Tuning a nanobody against a bacterial NifU domain protein

The target, a bacterial NIF system FeS cluster assembly NifU C-terminal domain-containing protein: MTPEIAEQLKTSLTELVAQDGGAIELVQFTNDSIEFDLLLGDEGCADCVMPKQFLERIIFEKAQSICKDLKSVTLNDPR

The starting nanobody: EVQLVESGGGLVQPGGSLTLSCAASGFTFSDFDFAWYRQAPGKKRELVAGVFESGNTEYMDSVKGRFTISRDNAKNSVYLQMNSLRAEDTAVYYCAAWVMSLDGHVLRYWGQGTLVTVSS

Folding the sequences together gives this model.
């Protein structure tokens, strides 16, 4: 995938988790993979943020519409 | 106007079953993902199950094998079949809907909630 697509995915995932007090950092990406860190602050509702399997599914399904070669999405969830 | 209206909550004994419904209006139902959340007294709201626009489903481990989420795009409705209910399932259950656009915008809507009480 391209840096532009990776940034678009980060932005969307950030907005999704920010409603519950989370944040996202982009760790790395390759031609067929992307990796994020989920950041959970003390002031947010960590349990309200969707579990990693949901977030990975949402991003994977959305990203395949614009990056058909995508094989994996990884969300590093400290919970 | 967007509306998500939950129904089907009530009082049930442990081991019993309930079906929750969520009637959606005000948006293109087939474009959205849906989930059921719950909030028990004194606890934070937690996700229970989700059904995506693709038809794929995901469940929290605490409800796998007992709960089934489904969607009916023709009726603009989402369902949660709850079986083998336990006291710890007591909560207000909320329907949620969201769509994620490629330009980074996310719309997420919530229903008003329906109370499920599991008590002997």
């Amino acid at each position: 995938m391209t840096p532009e697509i990776a940034e678009q995915l980060k932005t969307s995932l950030t907005e999704l988790v920010a409603q519950d007090g989370g944040a996202i950092e982009l760790v790395q990406f390759t031609n067929d993979s992307i990796e994020f860190d989920l950041l959970l602050g003390d002031e947010g509702c960590a349990d309200c943020v969707m579990p990693k399997q949901f977030l990975e599914r949402i991003i994977f399904e959305k990203a395949q519409s614009i990056c058909k070669d995508l094989k994996s999405v990884t969300l590093n969830d400290p919970r | 106007e967007v509306q998500l209206v939950e129904s089907g909550g009530g009082l049930v004994q442990p081991g019993g079953s309930l079906t929750l419904s969520c009637a959606a209006s005000g948006f293109t139902f087939s474009d959205f993902d849906f989930a059921w959340y719950r909030q028990a007294p004194g606890k934070k709201r937690e996700l229970v199950a989700g059904v995506f626009e693709s038809g794929n489903t995901e469940y929290m481990d605490s409800v796998k094998g007992r709960f089934t989420i489904s969607r009916d795009n023709a009726k603009n409705s989402v369902y949660l079949q709850m079986n083998s209910l336990r006291a710890e399932d007591t909560a207000v259950y909320y329907c949620a809907a969201w769509v994620m656009s490629l330009d980074g915008h996310v719309l997420r809507y919530w229903g008003q909630g329906t109370l499920v009480t599991v008590s002997s």

The site is mostly helical, with hydrophobic target residues such as L16, F54, I58 and I59 lying among charged ones. In the binder's CDR2 loop, F52 rests against target F54, R57 and I58, S54 and N56 hydrogen-bond to target E61, and E58 forms a salt bridge with target R57. In CDR3, W98 covers target M50 and I58, M100 lies among target S12, L16, I58, I59 and K62, and R108 pairs with target D20. The framework reaches target C45, P51 and F54.

All structures and binding effects here are computed rather than measured, so they may be mistaken. Each design is made from, and compared with, the best one so far, called the parent.

1. Y59W/S101K is predicted to bind about as well as the starting design, which remains the parent. Position 59 in CDR2 only grazes target Q53 and F54 with either ring, and position 101 in CDR3 stays at the fringe of target S12. Neither larger side chain finds much more to hold.

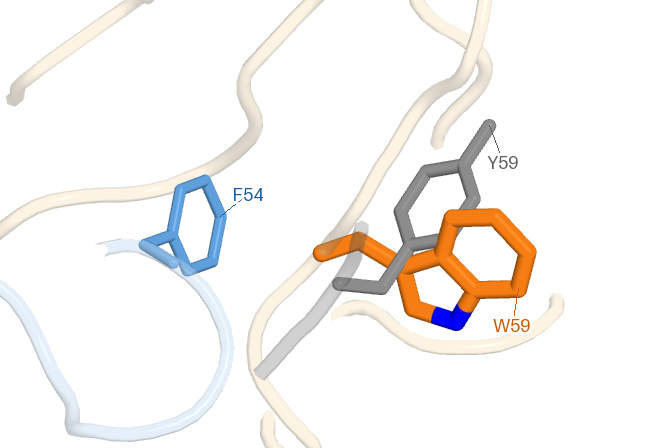
Y59W beside target F54, with the old side chain in gray, the new one in orange and the target's residues in blue. In every panel, a dashed line is a polar contact in that particular model; the description keeps to bonds found in a majority of the models.

2. M100I/H105S, both in CDR3, is computed to be neutral and is not kept. The shorter, branched isoleucine retains target S12, I58 and K62 but gives up L16, I59 and a backbone hydrogen bond to K62. Position 105 only brushes target E15 either way. A new salt bridge from binder R45 to target D20 may offset the losses.

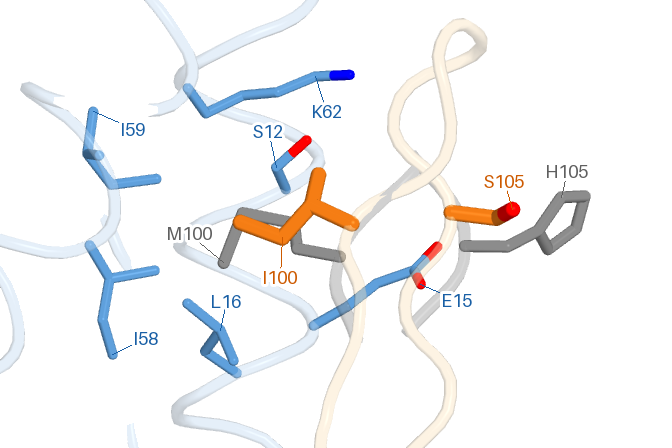
M100I/H105S with target S12, E15, L16, I58, I59 and K62.

3. E58L/M100I leaves predicted binding about the same, so the parent stands. Leucine keeps glutamate's contacts with target Q53 and F54 but, being uncharged, cannot pair with R57. Binder I100 again reaches less of the target than methionine. The salt bridge from position 58 appears dispensable.

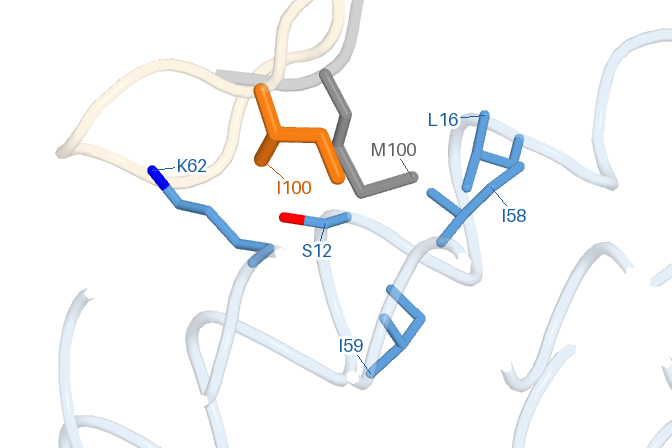
M100I among target S12, L16, I58, I59 and K62.

4. With F52L/R108T, the computed stability hardly changes, and neither substitution is kept. Leucine covers the same target residues as phenylalanine and adds E61. Threonine loses arginine's hydrogen bond to target Q19 and salt bridge to D20, but binder R45 takes over the pairing with D20, which may compensate.

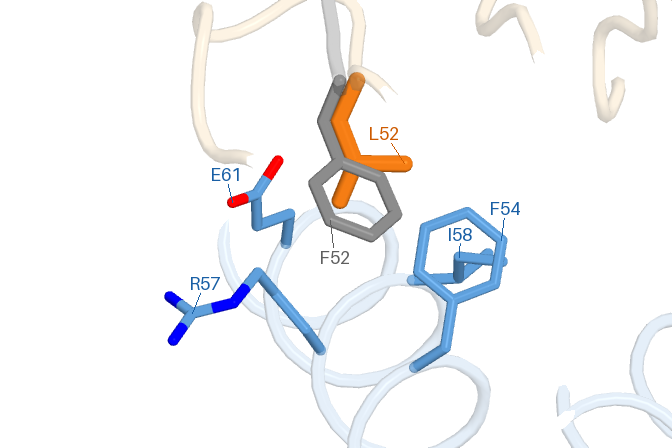
F52L against target F54, R57, I58 and E61.

5. N56Q/E58N is predicted to bind worse and is dropped. In the parent, these CDR2 residues supply a hydrogen bond to target E61 and a salt bridge to target R57. One side chain grows longer, while the other shortens and loses its charge. The variant cannot be placed reliably on the target, so its contacts offer no explanation.

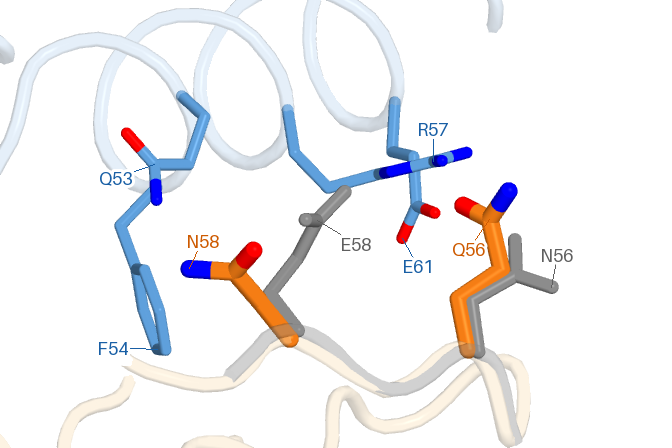
N56Q/E58N laid onto the parent's pose, with target Q53, F54, R57 and E61.

6. F52W/M100Y is computed to be neither favorable nor unfavorable, leaving the parent in place. Tryptophan adds contact with target E61, while tyrosine loses methionine's hold on target I58 and I59. Binder D33 and E53 gain salt bridges to target K62, but binder L102 leaves target K62 and I66. The gains and losses may cancel.

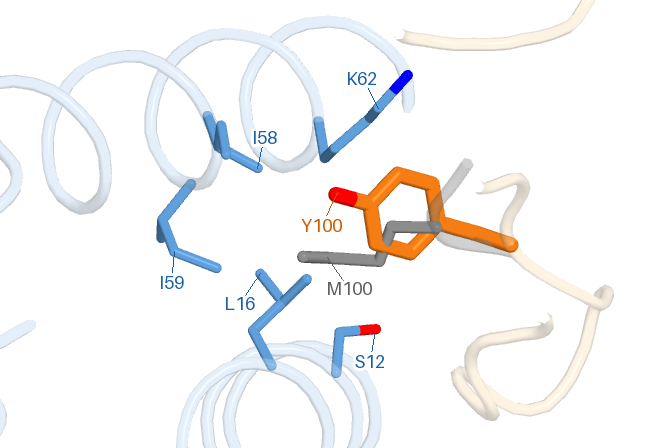
M100Y among target S12, L16, I58, I59 and K62.

7. V99Q/V106A, in CDR3, is predicted to stabilize the complex and becomes the parent. Position 99 has no consistent target contact before or after. Alanine still lies against target E15 and L16, while its backbone hydrogen bond moves from E15 to Q19. Binder Y37 now hydrogen-bonds to the backbone of target C48, and binder M100 reaches target L13. The smaller residue may let the loop settle differently, though neither substitution is tested alone.

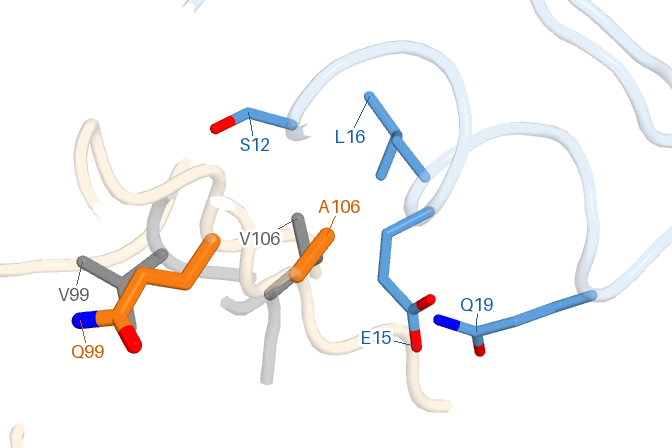
V99Q/V106A with target S12, E15, L16 and Q19.

8. N56G/A106V/R108A is computed to be unfavorable and is discarded. Glycine removes the hydrogen bond to target E61, and alanine removes the salt bridge to target D20. With valine back at 106, the contacts just gained by binder Y37 and M100 also disappear. Any of these losses could contribute.

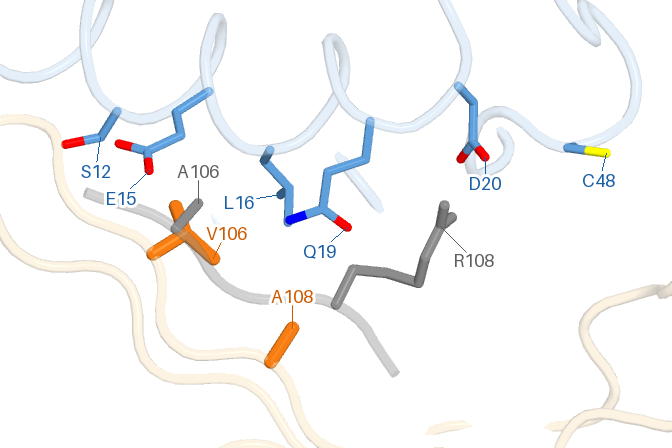
A106V/R108A with target S12, E15, L16, Q19, D20 and C48.

9. D33N/W98I/H105T is predicted to bind better, and all three substitutions are carried forward. Position 33 in CDR1 remains at the edge of target I58. Isoleucine reaches target L16 and M50, as tryptophan does in the parent, with much less bulk. Binder T105 gains a backbone hydrogen bond to target S12, and binder R108 recovers its bond to target Q19, although binder Y37 leaves target C48. A slimmer CDR3 may fit the helical surface more easily.

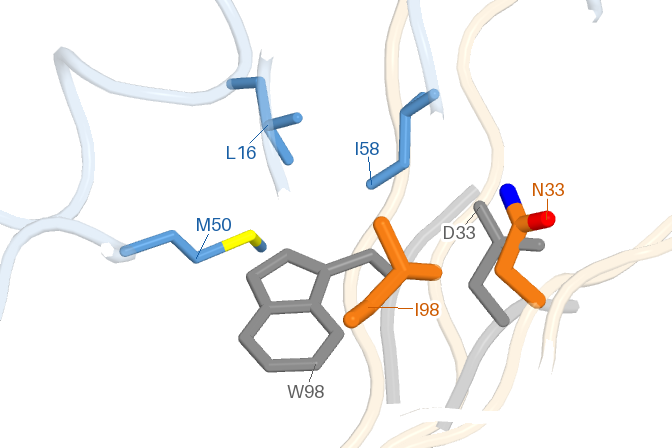
D33N/W98I with target L16, M50 and I58.

10. F52L/M100W is predicted to destabilize the complex and is set aside. Tryptophan keeps methionine's partners, adds target L16 and hydrogen-bonds to the backbone of target S12, while leucine adds target E61. However, binder I98 loses target L16 and binder M60 loses target P51. The large ring may displace its neighbors, so a well-connected residue need not improve the whole interface.

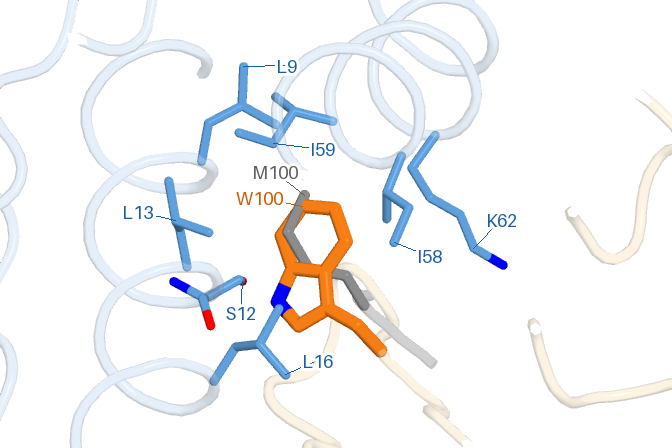
M100W among target L9, S12, L13, L16, I58, I59 and K62.

11. N56D/S101T/A106L is predicted to bind far worse, and the parent stays. The variant has no dependable pose, so only the parent offers clues. Aspartate would put a negative charge beside target E61, threonine adds a branch where the backbone bonds to target S12, and leucine could crowd target E15 and L16.

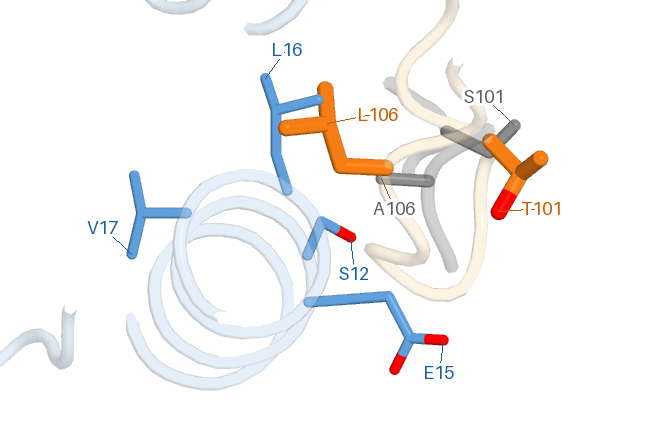
S101T/A106L laid onto the parent's pose, with target S12, E15, L16 and V17.

12. N33D/S101N makes no clear difference to predicted binding and is not adopted. Position 33 still only skims target I58. Position 101 keeps its hydrogen bond to target S12, plausibly because a bond made through the backbone needs no particular side chain.

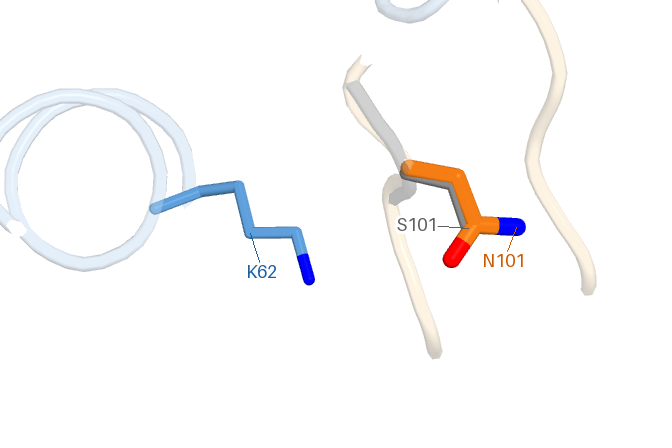
S101N shown with target K62.

13. For E58D/I98W/M100F, the computed effect is unfavorable, and the parent is retained. The shorter aspartate trades the salt bridge with target R57 for a hydrogen bond to Q53. Phenylalanine adds target L9, while tryptophan finds no partners beyond isoleucine's. Binder Y37 regains target C48 as binder R108 loses its bond to target Q19, reversing shifts seen in design 9 and suggesting that bulk at 98 alters how the binder sits.

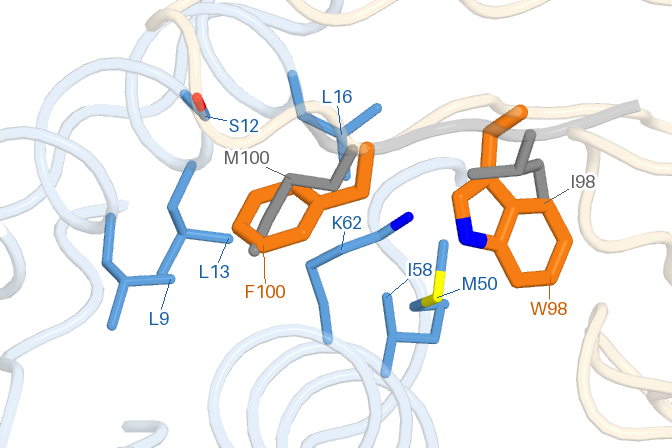
I98W/M100F with target L9, S12, L13, L16, M50, I58 and K62.

14. E53D/I98Y is predicted to bind worse and is dropped. In CDR2, shortening the acid breaks its salt bridge with target K62 and leaves it near target E61, where like charges would repel. Tyrosine keeps target M50 but loses L16, and binder Y37 and R108 shift as in design 13. Either substitution could be responsible.

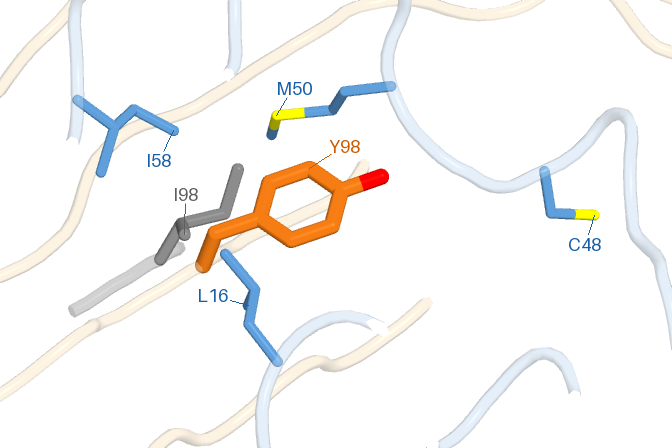
I98Y with target L16, C48, M50 and I58.

15. E58Q/M100I is computed to be favorable and gives the new parent. Glutamine forfeits the salt bridge to target R57, but its amide can donate hydrogen bonds, unlike a carboxylate, and it engages the backbone of target Q53 and F54. Isoleucine keeps target S12, I58, I59 and K62 while losing L13. Since M100I appears in neutral designs 2 and 3, glutamine is a plausible contributor, but those designs have a different parent and do not isolate it.

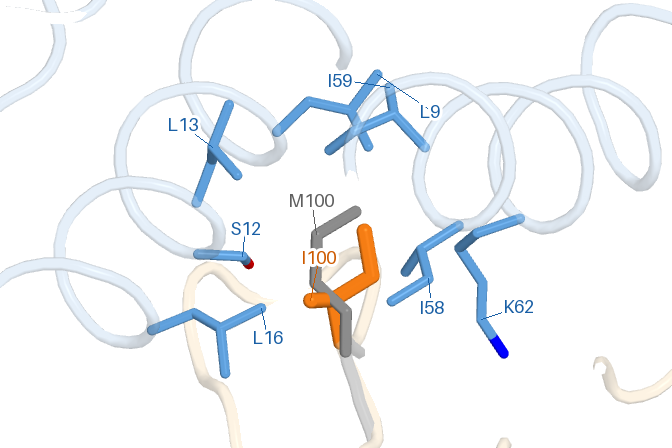
M100I among target L9, S12, L13, L16, I58, I59 and K62.

16. F52Y/S101V/T105H is predicted to destabilize the complex severely and is not kept. All three positions retain their partners, and histidine even adds a hydrogen bond to target E15. Elsewhere, binder Q58 loses its bond to target Q53, binder I100 trades target I59 for L16, and binder A106 loses its packing against target E15. These modest shifts do not readily explain so large an effect.

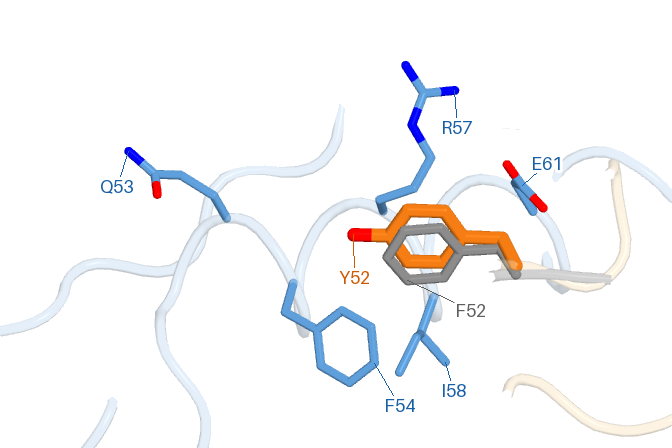
F52Y against target Q53, F54, R57, I58 and E61.

17. I98W/I100M restores two starting residues and is predicted to bind much worse, so the parent stands. Tryptophan lacks isoleucine's contact with target F54, and methionine gains target L13 but loses I58. In CDR2, binder S54 loses its backbone hydrogen bond to target E61, and binder Q58 its bond to target F54. Extra bulk in CDR3 may disturb the neighboring loop's fit.

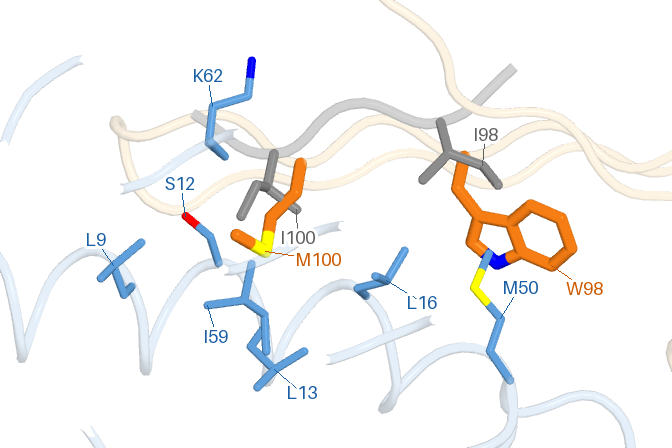
I98W/I100M with target L9, S12, L13, L16, M50, I59 and K62.

18. N33S/G104N is computed to be unfavorable and is discarded. Serine makes firmer contact with target I58. In CDR3, asparagine meets target T11 but loses glycine's backbone hydrogen bond to target S12. Glycine permits backbone shapes that strain other residues, and the loop may need that freedom here.

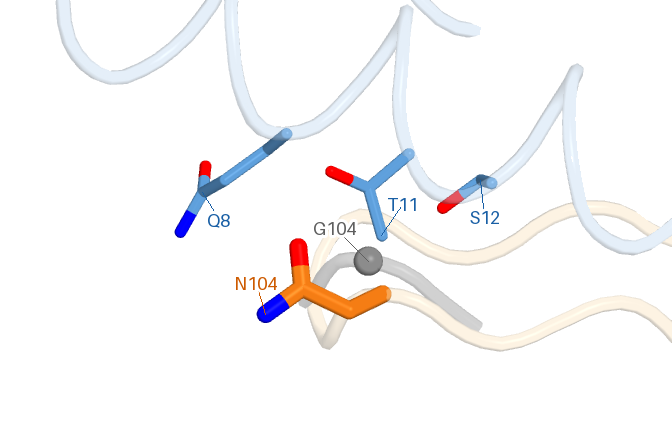
G104N beside target Q8, T11 and S12.

19. L102M/A106V is predicted to destabilize the complex greatly, and the parent is kept. In CDR3, L102 nestles against target L9, K62 and I66 and bonds through its backbone to Q8, whereas methionine only grazes Q8 and K62. Valine adds contact with target S12, but binder I98 loses target L16 and M50, and binder E53 loses its salt bridge. Both the lost leucine packing and crowding at 106 may matter.

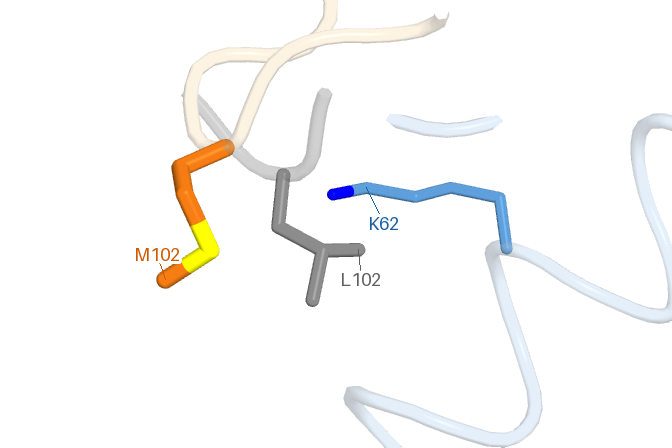
L102M near target K62, with the parent laid onto the new pose.

The best design overall is design 15, which carries D33N/E58Q/W98I/V99Q/M100I/H105T/V106A. It is predicted to bind far better than the starting nanobody, and its interface is modelled with moderate confidence.

Its sequence: EVQLVESGGGLVQPGGSLTLSCAASGFTFSDFNFAWYRQAPGKKRELVAGVFESGNTQYMDSVKGRFTISRDNAKNSVYLQMNSLRAEDTAVYYCAAIQISLDGTALRYWGQGTLVTVSS

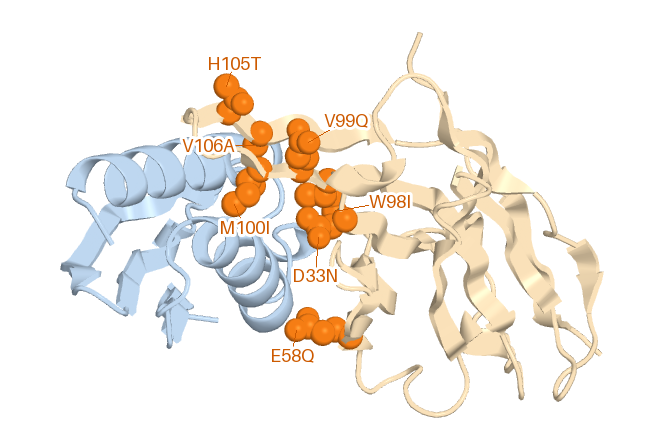
The final complex, with the target in pale blue, the binder in pale orange and the side chains that differ from the start as orange spheres.

Against this target, the predictions favor a CDR3 with compact aliphatic side chains. Isoleucines at 98 and 100 cover the hydrophobic surface of target L16, M50, F54, I58 and I59, leucine at 102 reaches target L9 and I66, and alanine at 106 lies against target E15 and L16. Binder S101, G104 and T105 hold target S12 through backbone hydrogen bonds.

In CDR2, they favor a hydrophobic residue at 52, glutamate at 53 to reach target K62, serine and asparagine at 54 and 56 for target E61, and glutamine at 58 for the backbone of target Q53 and F54. The salt bridges from binder positions 58 and 108 appear replaceable.

Because the substitutions come in groups, each preference is an inference. With that caution, the predictions argue against aromatic bulk at binder position 98, anything larger than alanine at 106, short acidic side chains near target E61, and replacing binder N56, L102 or G104.